# Side-chain replacements in a minibinder against a Haliotis universal stress protein

The target is the Haliotis protein annotated "universal stress protein in QAH/OAS sulfhydrylase 3'region-like", or possibly one domain of it.

Target sequence: MSDHRTVVISMDGSDCADFAFDWYLEQIRRPHDHVIFVHCPEYNAMFEAVSFGMGEATVEGDMTKMFGKEAKRIKELVNNLAEKLRDTMLSGKVKCVPGSPGEVILKVAEEEHASFIITGRRGVGVLRRTFLGSVSDYVVHHSPIPVLVCCCKHAH

Starting binder: MSNPEGGIEYYMPSLDKNGKPAKVKNGKAKLPTDVDSPGSPKFKKIAVTAILFLLILELEELKVEFKLKGEEMVLRVKPLKDGSLHLKLEPIEQ

Predicted starting complex, target first:
């Protein structure tokens, strides 16, 4: 009898997300798990770079550099996640899906028929100590399936 | 049947061993939702996503199709020689 699970793991490039994946490997993983890494780029600063007039827009200067920097970051993150799957021999894929991160995670989990979701407690740049990051908080409150929130330890 | 999921998806090949494609990279995405105007947040998300996919995939042009107030439209995104990015929104002919 095989135990086929689909696990959605939120990966935002933070150390907490990497810790969550390592913890999954060591404590949770089963032989036939299918792992969906989900990354959701945040767009807020980039929205203002695009303004259409008469059906056209041109993005120039510092705004072009902002897009280039973000594209490089995403490409490197996706490549690292693909390497994690290869190095661990896991069945899976990497989904980079724009939108509101909490909603994206839940939508992907539904589409992939996930058994549960793994997220780190905090993302990049989130306040420490007593608060969940906004993404993990949203997922915990709205998920119809189990959510595992991994707390990682930093120097502080 | 149209794709009920709105938006552009970026896929990596499945890792069941050696980079077999999980999904064809999208030079053309069709969104099931209708947007109200080019100034709307929903349209700006489409445009930003298209720019990022163009750059991540190093494409010479990316086309994204969707409806604008019920009309079939295409957003074309491409880099210019001076390093800027050009976006053009136009109706789908025929």
């Amino acid at each position: 009898m095989s135990d086929h699970r689909t696990v959605v793991i939120s990966m935002d490039g933070s150390d907490c997300a990497d810790f969550a994946f390592d913890w999954y490997l060591e404590q949770i993983r089963r032989p036939h798990d299918h792992v969906i890494f989900v990354h959701c780029p945040e767009y807020n600063a980039m929205f203002e770079a695009v303004s259409f007039g008469m059906g056209e827009a041109t993005v120039e200067g510092d705004m072009t550099k902002m897009f280039g920097k973000e594209a490089k970051r995403i490409k490197e993150l996706v490549n690292n996640l693909a390497e994690k799957l290869r190095d661990t021999m896991l069945s899976g894929k990497v989904k980079c899906v724009p939108g509101s991160p909490g909603e994206v995670i839940l939508k992907v989990a539904e589409e992939e028929h996930a058994s549960f979701i793994i997220t780190g407690r905090r993302g990049v740049g989130v306040l420490r100590r007593t608060f969940l990051g906004s993404v993990s908080d949203y997922v915990v409150h709205h998920s119809p399936i189990p959510v595992l929130v991994c707390c990682c330890k930093h120097a502080h | 049947m149209s794709n009920p999921e709105g938006g552009i998806e970026y896929y990596m090949p499945s890792l069941d061993k050696n980079g077999k494609p999980a999904k064809v990279k999208n030079g053309k995405a069709k969104l099931p939702t209708d947007v109200d105007s080019p100034g709307s947040p929903k349209f700006k998300k489409i445009a930003v996503t298209a720019i990022l996919f163009l750059l991540i995939l190093e494409l010479e042009e990316l086309k994204v199709e969707f409806k604008l107030k019920g009309e079939e439209m295409v957003l074309r995104v491409k880099p210019l020689k001076d390093g800027s990015l050009h976006l053009k929104l136009e109706p789908i002919e025929q």

All structures and binding effects here come from computation, not measurement.

## Design 1: I51E and L52F

With I51E and L52F, predicted binding is much weaker than for the starting binder, our first parent. In the parent's helix, Ile51 rests on target Phe67, while Leu52 sits among target Tyr43, Met46, Phe67, Glu70 and Ala71. The variant cannot be placed reliably, perhaps because this largely nonpolar surface rejects the charge, the bulkier ring or both.

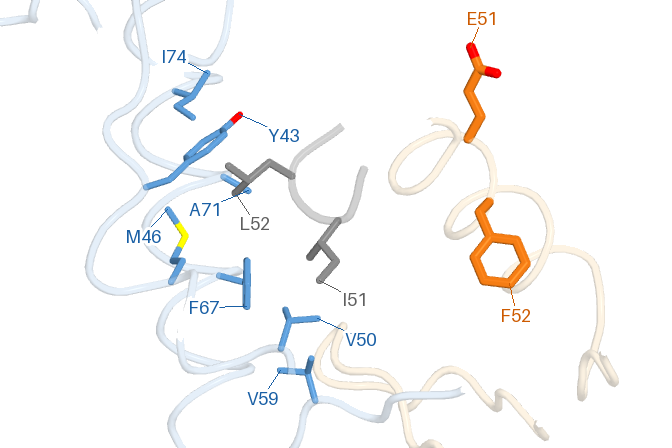
I51E and L52F overlaid on the parent's pose near target Tyr43, Met46 and Phe67, with old side chains gray, new ones orange and target residues blue. Dashes in these pictures mark polar contacts in a single prediction; the discussion ignores those that don't recur across predictions.

## Design 2: K44L and I51T

K44L and I51T leave predicted affinity about the same, so the parent stays. Both helix positions keep their partners, with Leu44 against target Phe47 and Thr51 against target Phe67. Apparently neither the lysine's charge nor the isoleucine's full bulk is essential.

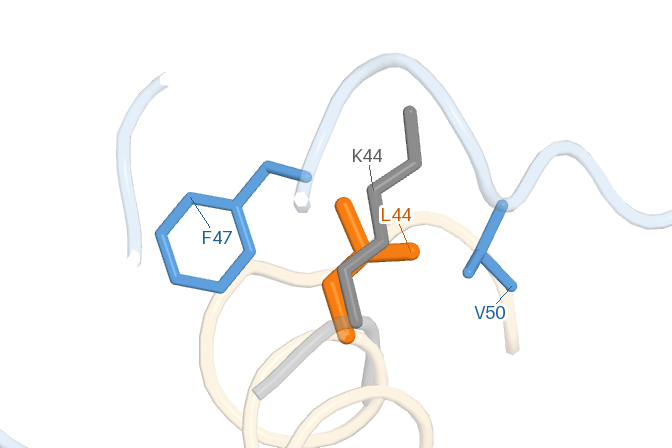
K44L beside target Phe47 and Val50.

## Design 3: L52A and L87F

Combining L52A with L87F makes the design far less likely to bind, by the model, and no dependable pose emerges. Alanine removes most of binder Leu52's contact surface, while phenylalanine enlarges a strand residue lying against target Phe52 and Ala57. A cavity or crowding could be responsible.

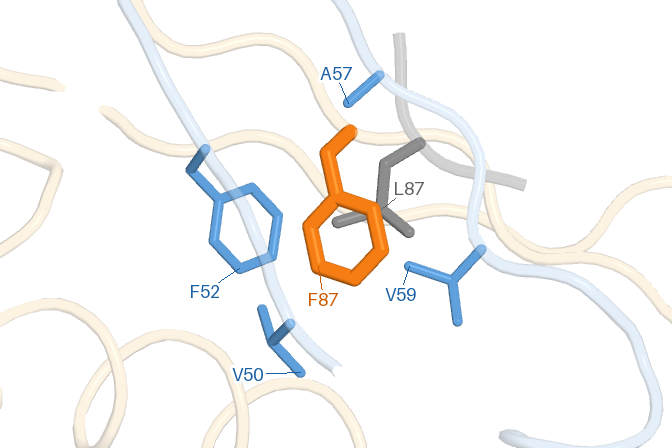
L87F with target Phe52, Ala57 and Val59.

## Design 4: F53I and L55A

The modelled interaction gets weaker with F53I and L55A. On the binder's helix, Leu55 covers target Phe67 and Ala71, whereas alanine only grazes Ala71. Position 53 gives up a faint contact with target Cys96, and binder Thr49 loses its hydrogen bond to target Tyr43. The smaller side chains probably seat the helix less snugly.

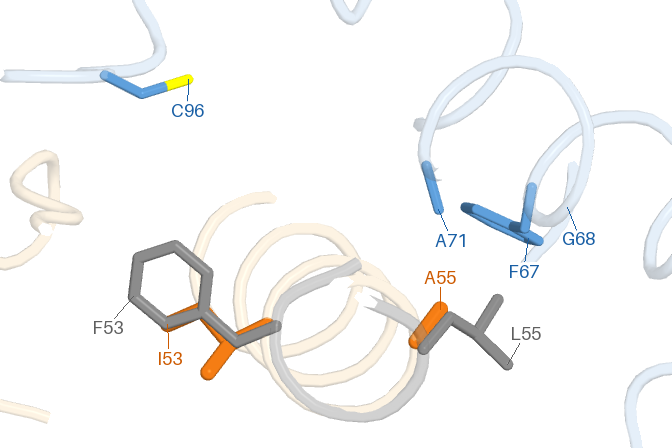
F53I and L55A near target Phe67, Ala71 and Cys96.

## Design 5: S14P and I51L

Predicted affinity increases with S14P and I51L, and this design becomes the parent. Binder loop position 14 has no persistent target contact before or after. Leu51 keeps the contact with target Phe67, and binder Phe53 now settles against target Cys96. Proline may stiffen the loop, or leucine may adjust the helix's fit, but their effects cannot be separated.

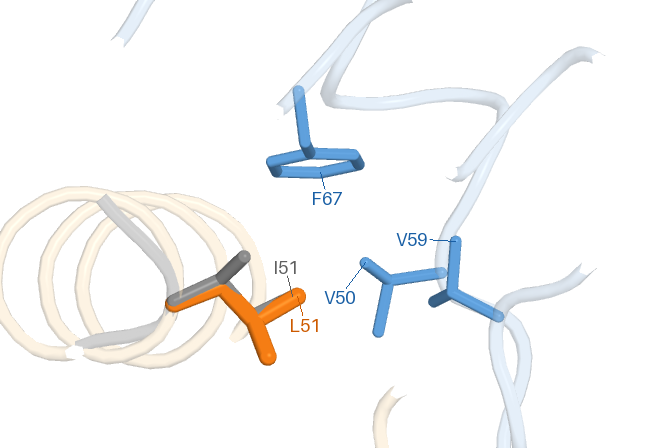
I51L beside target Val50, Val59 and Phe67.

## Design 6: N3D and I8R

Adding N3D and I8R leaves predicted binding essentially unchanged, and neither is kept. Binder loop position 3 stays unengaged. On the first strand, Ile8 only brushes target Cys96, and arginine finds no lasting partner. Binder Phe53 also loses its contact with target Cys96, at no evident cost.

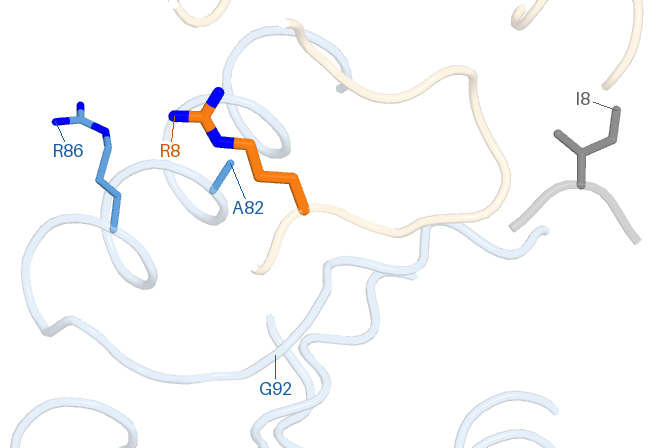
I8R near target Ala82, Arg86 and Gly92, with the parent overlaid on the new pose.

## Design 7: L52K and L85D

L52K and L85D sharply decrease predicted affinity, leaving the binder's placement uncertain. Lysine brings charge to the site between target Tyr43, Met46 and Phe67. Aspartate replaces a strand leucine that touches target Thr64 and pairs with the backbone of target Val59. Burying either charge is probably costly.

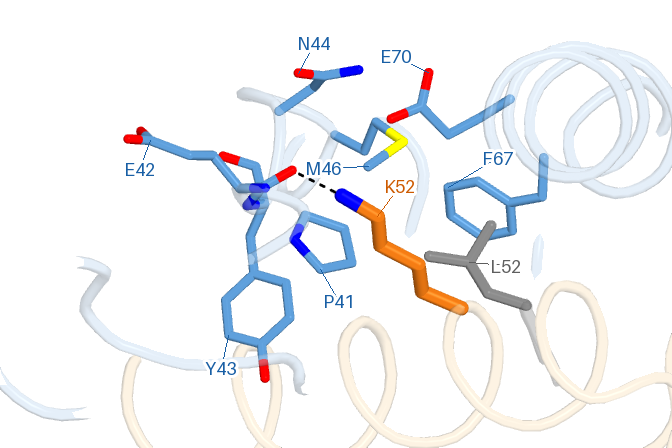
L52K among target Tyr43, Met46, Phe67 and Glu70.

## Design 8: A47Q and L51Y

By the model, A47Q with L51Y is much less likely to bind, and it yields no trustworthy pose. In the parent's helix, Ala47 lightly touches target Val50 and Phe52, and Leu51 meets target Phe67. Both replacements are larger and more polar, so they may overfill this hydrophobic stretch.

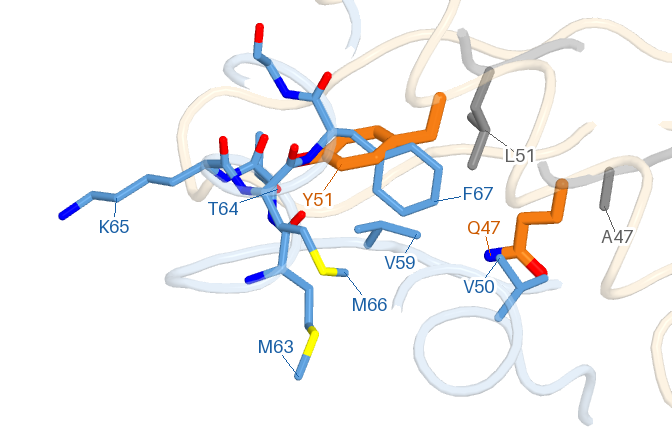
A47Q and L51Y overlaid on the parent's pose near target Val50, Val59 and Phe67.

## Design 9: K44E and L87Q

Predicted binding is far weaker after K44E and L87Q. Binder Glu44 scarcely reaches target Phe47. Gln87 retains the contacts with target Phe52 and Ala57 and adds Val59, but its amide may be poorly satisfied among these nonpolar neighbours. Despite some gains elsewhere, binder Leu52 loses touch with target Met46, as does Leu85 with target Thr64.

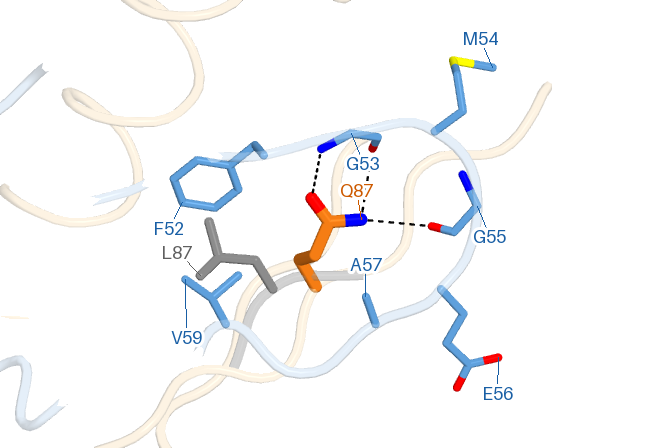
L87Q beside target Phe52, Ala57 and Val59.

## Design 10: K44R and V48L

K44R and V48L weaken the modelled interaction. Binder Arg44 leaves target Phe47 and only skims Glu48 and Val50, while binder Leu48 trades target Met46 for Val50. Binder Lys45 also comes off Phe47, so poorer coverage of that ring is a plausible cause.

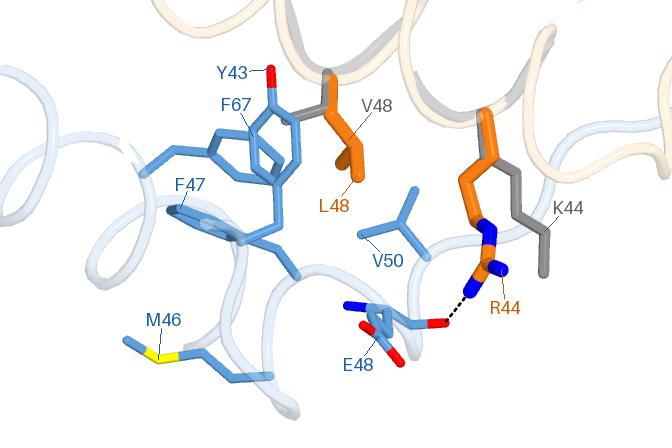
K44R and V48L near target Met46, Phe47, Glu48 and Val50.

## Design 11: K88M and L89K

With K88M and L89K, predicted affinity decreases. On the binder's last strand, Met88 still lies against target Glu56, and Lys89 keeps the backbone bond to target Gly55 while touching Phe52. The contacts explain little, although moving a positive charge from beside an acid to beside a hydrophobic ring may be unfavorable. Binder Glu9 also approaches the similarly charged target Glu112.

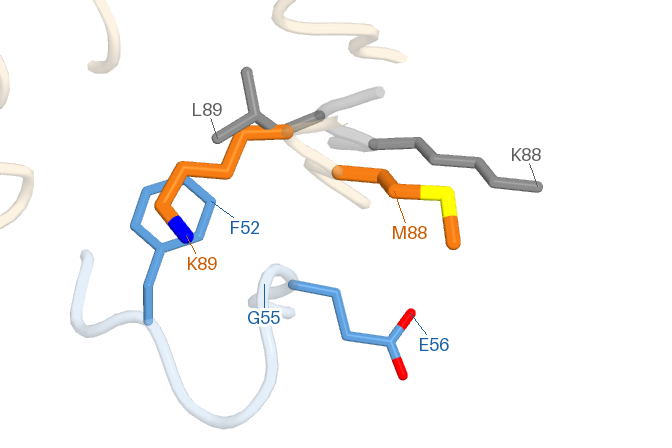
K88M and L89K with target Phe52, Gly55 and Glu56.

## Design 12: G7E and S84K

Predicted binding is much stronger with G7E and S84K, which join S14P and I51L in the new parent. Where binder Ser84 simply touches target Glu60, lysine forms a salt bridge with it and also reaches target Thr58. Binder position 7, previously unengaged, makes a backbone hydrogen bond to target Val94.

The pose shifts, bringing binder Ile8 against target Val78, Asn79 and Ala82. Both strands seem better anchored, so neither replacement earns sole credit.

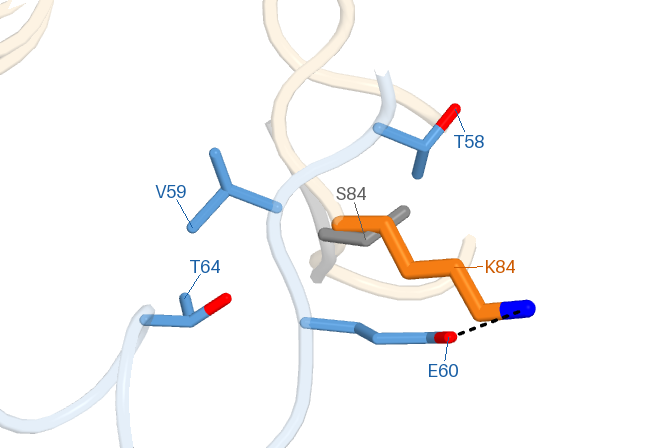
S84K beside target Thr58 and Glu60.

## Design 13: K45N and F53A

The modelled interaction becomes much weaker with K45N and F53A. Binder Asn45 still meets target Phe47, but Ala53 loses the ring's contacts with target Cys96 and Pro98. The binder shifts, breaking Glu7's bond to target Val94 and pulling Ile8 off target Val78 and Asn79. Phe53 may help brace the parent's arrangement.

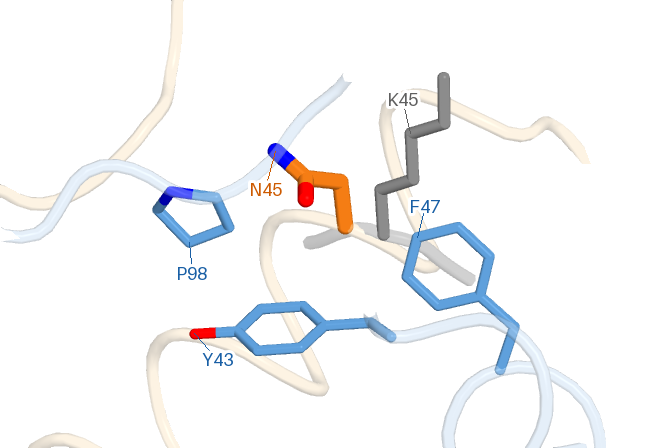
K45N near target Tyr43, Phe47 and Pro98.

## Design 14: Y11Q and L87F

Y11Q with L87F greatly decreases predicted affinity. Binder Tyr11 lies across target Lys95 and Val97 and bonds to the backbone of Cys96, whereas glutamine has only a glancing contact with Lys95. Binder Phe87 keeps leucine's contacts and adds target Val59. The pose moves and binder Glu7 and Ile8 loosen again, which implicates the first strand, although L87F also features in design 3's decline.

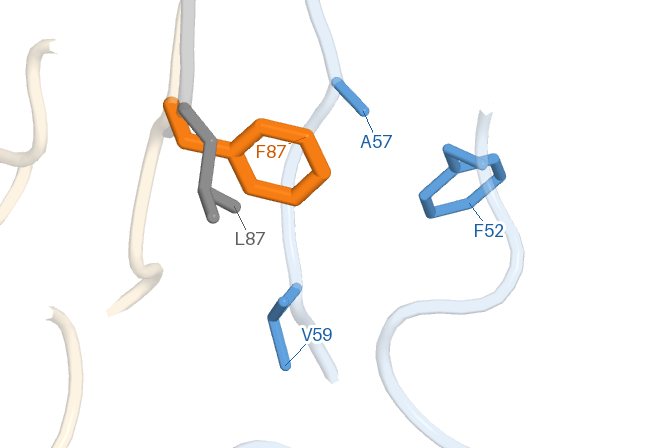
L87F against target Phe52, Ala57 and Val59.

## Design 15: Y10W and L51I

Y10W and the reversion L51I make binding far less likely, by the model. Binder Tyr10 fits against target Val78 and Cys96, but tryptophan merely brushes target Val94. Binder Ile51 still touches target Phe67. The pose shifts, once more loosening binder Glu7 and Ile8. The larger ring probably fits poorly, though the reversion may contribute.

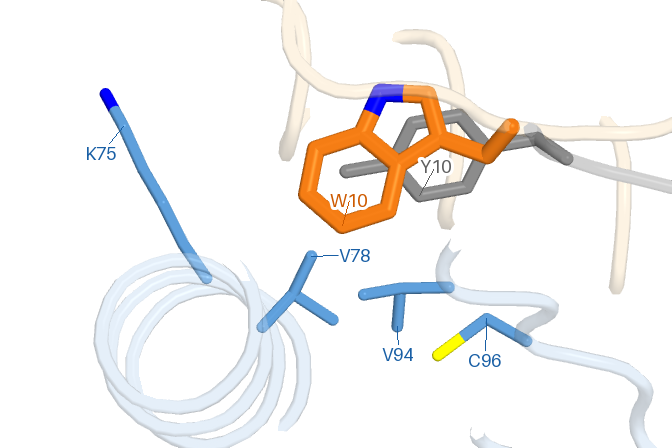
Y10W near target Val78, Val94 and Cys96.

## The final design: G7E, S14P, I51L and S84K

Design 12 is the best overall, with much stronger predicted binding than the starting binder.

Final sequence: MSNPEGEIEYYMPPLDKNGKPAKVKNGKAKLPTDVDSPGSPKFKKIAVTALLFLLILELEELKVEFKLKGEEMVLRVKPLKDGKLHLKLEPIEQ

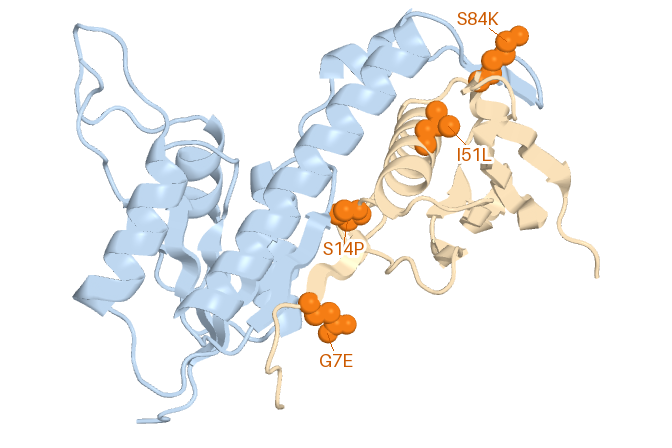
The final complex, with the target pale blue, the binder pale orange and the side chains from G7E, S14P, I51L and S84K as orange spheres.

## What this target wants from a binder

Because replacements come in pairs, individual preferences are inferences. The predictions favor a hydrophobic binder helix, with Val48, Leu51, Leu52 and Leu55 covering the target surface around Tyr43, Met46, Phe67 and Ala71, and Phe53 against target Cys96 and Pro98. Binder position 47 seems best kept small.

They also favor backbone pairing by two binder strands. The first runs along target Val94 to Cys96, carrying Glu7, a nonpolar Ile8 and tyrosines at 10 and 11. In the following loop, Pro14 touches target Val104 and Lys107. The last strand follows target Gly55 to Val59, with leucines at 85 and 87 and a positive Lys84 opposite target Glu60.

The predictions disfavor designs that put charged or polar groups at binder positions 52, 85 or 87, trim 52, 53 or 55 to alanine, or introduce larger rings at 10, 51, 52 or 87.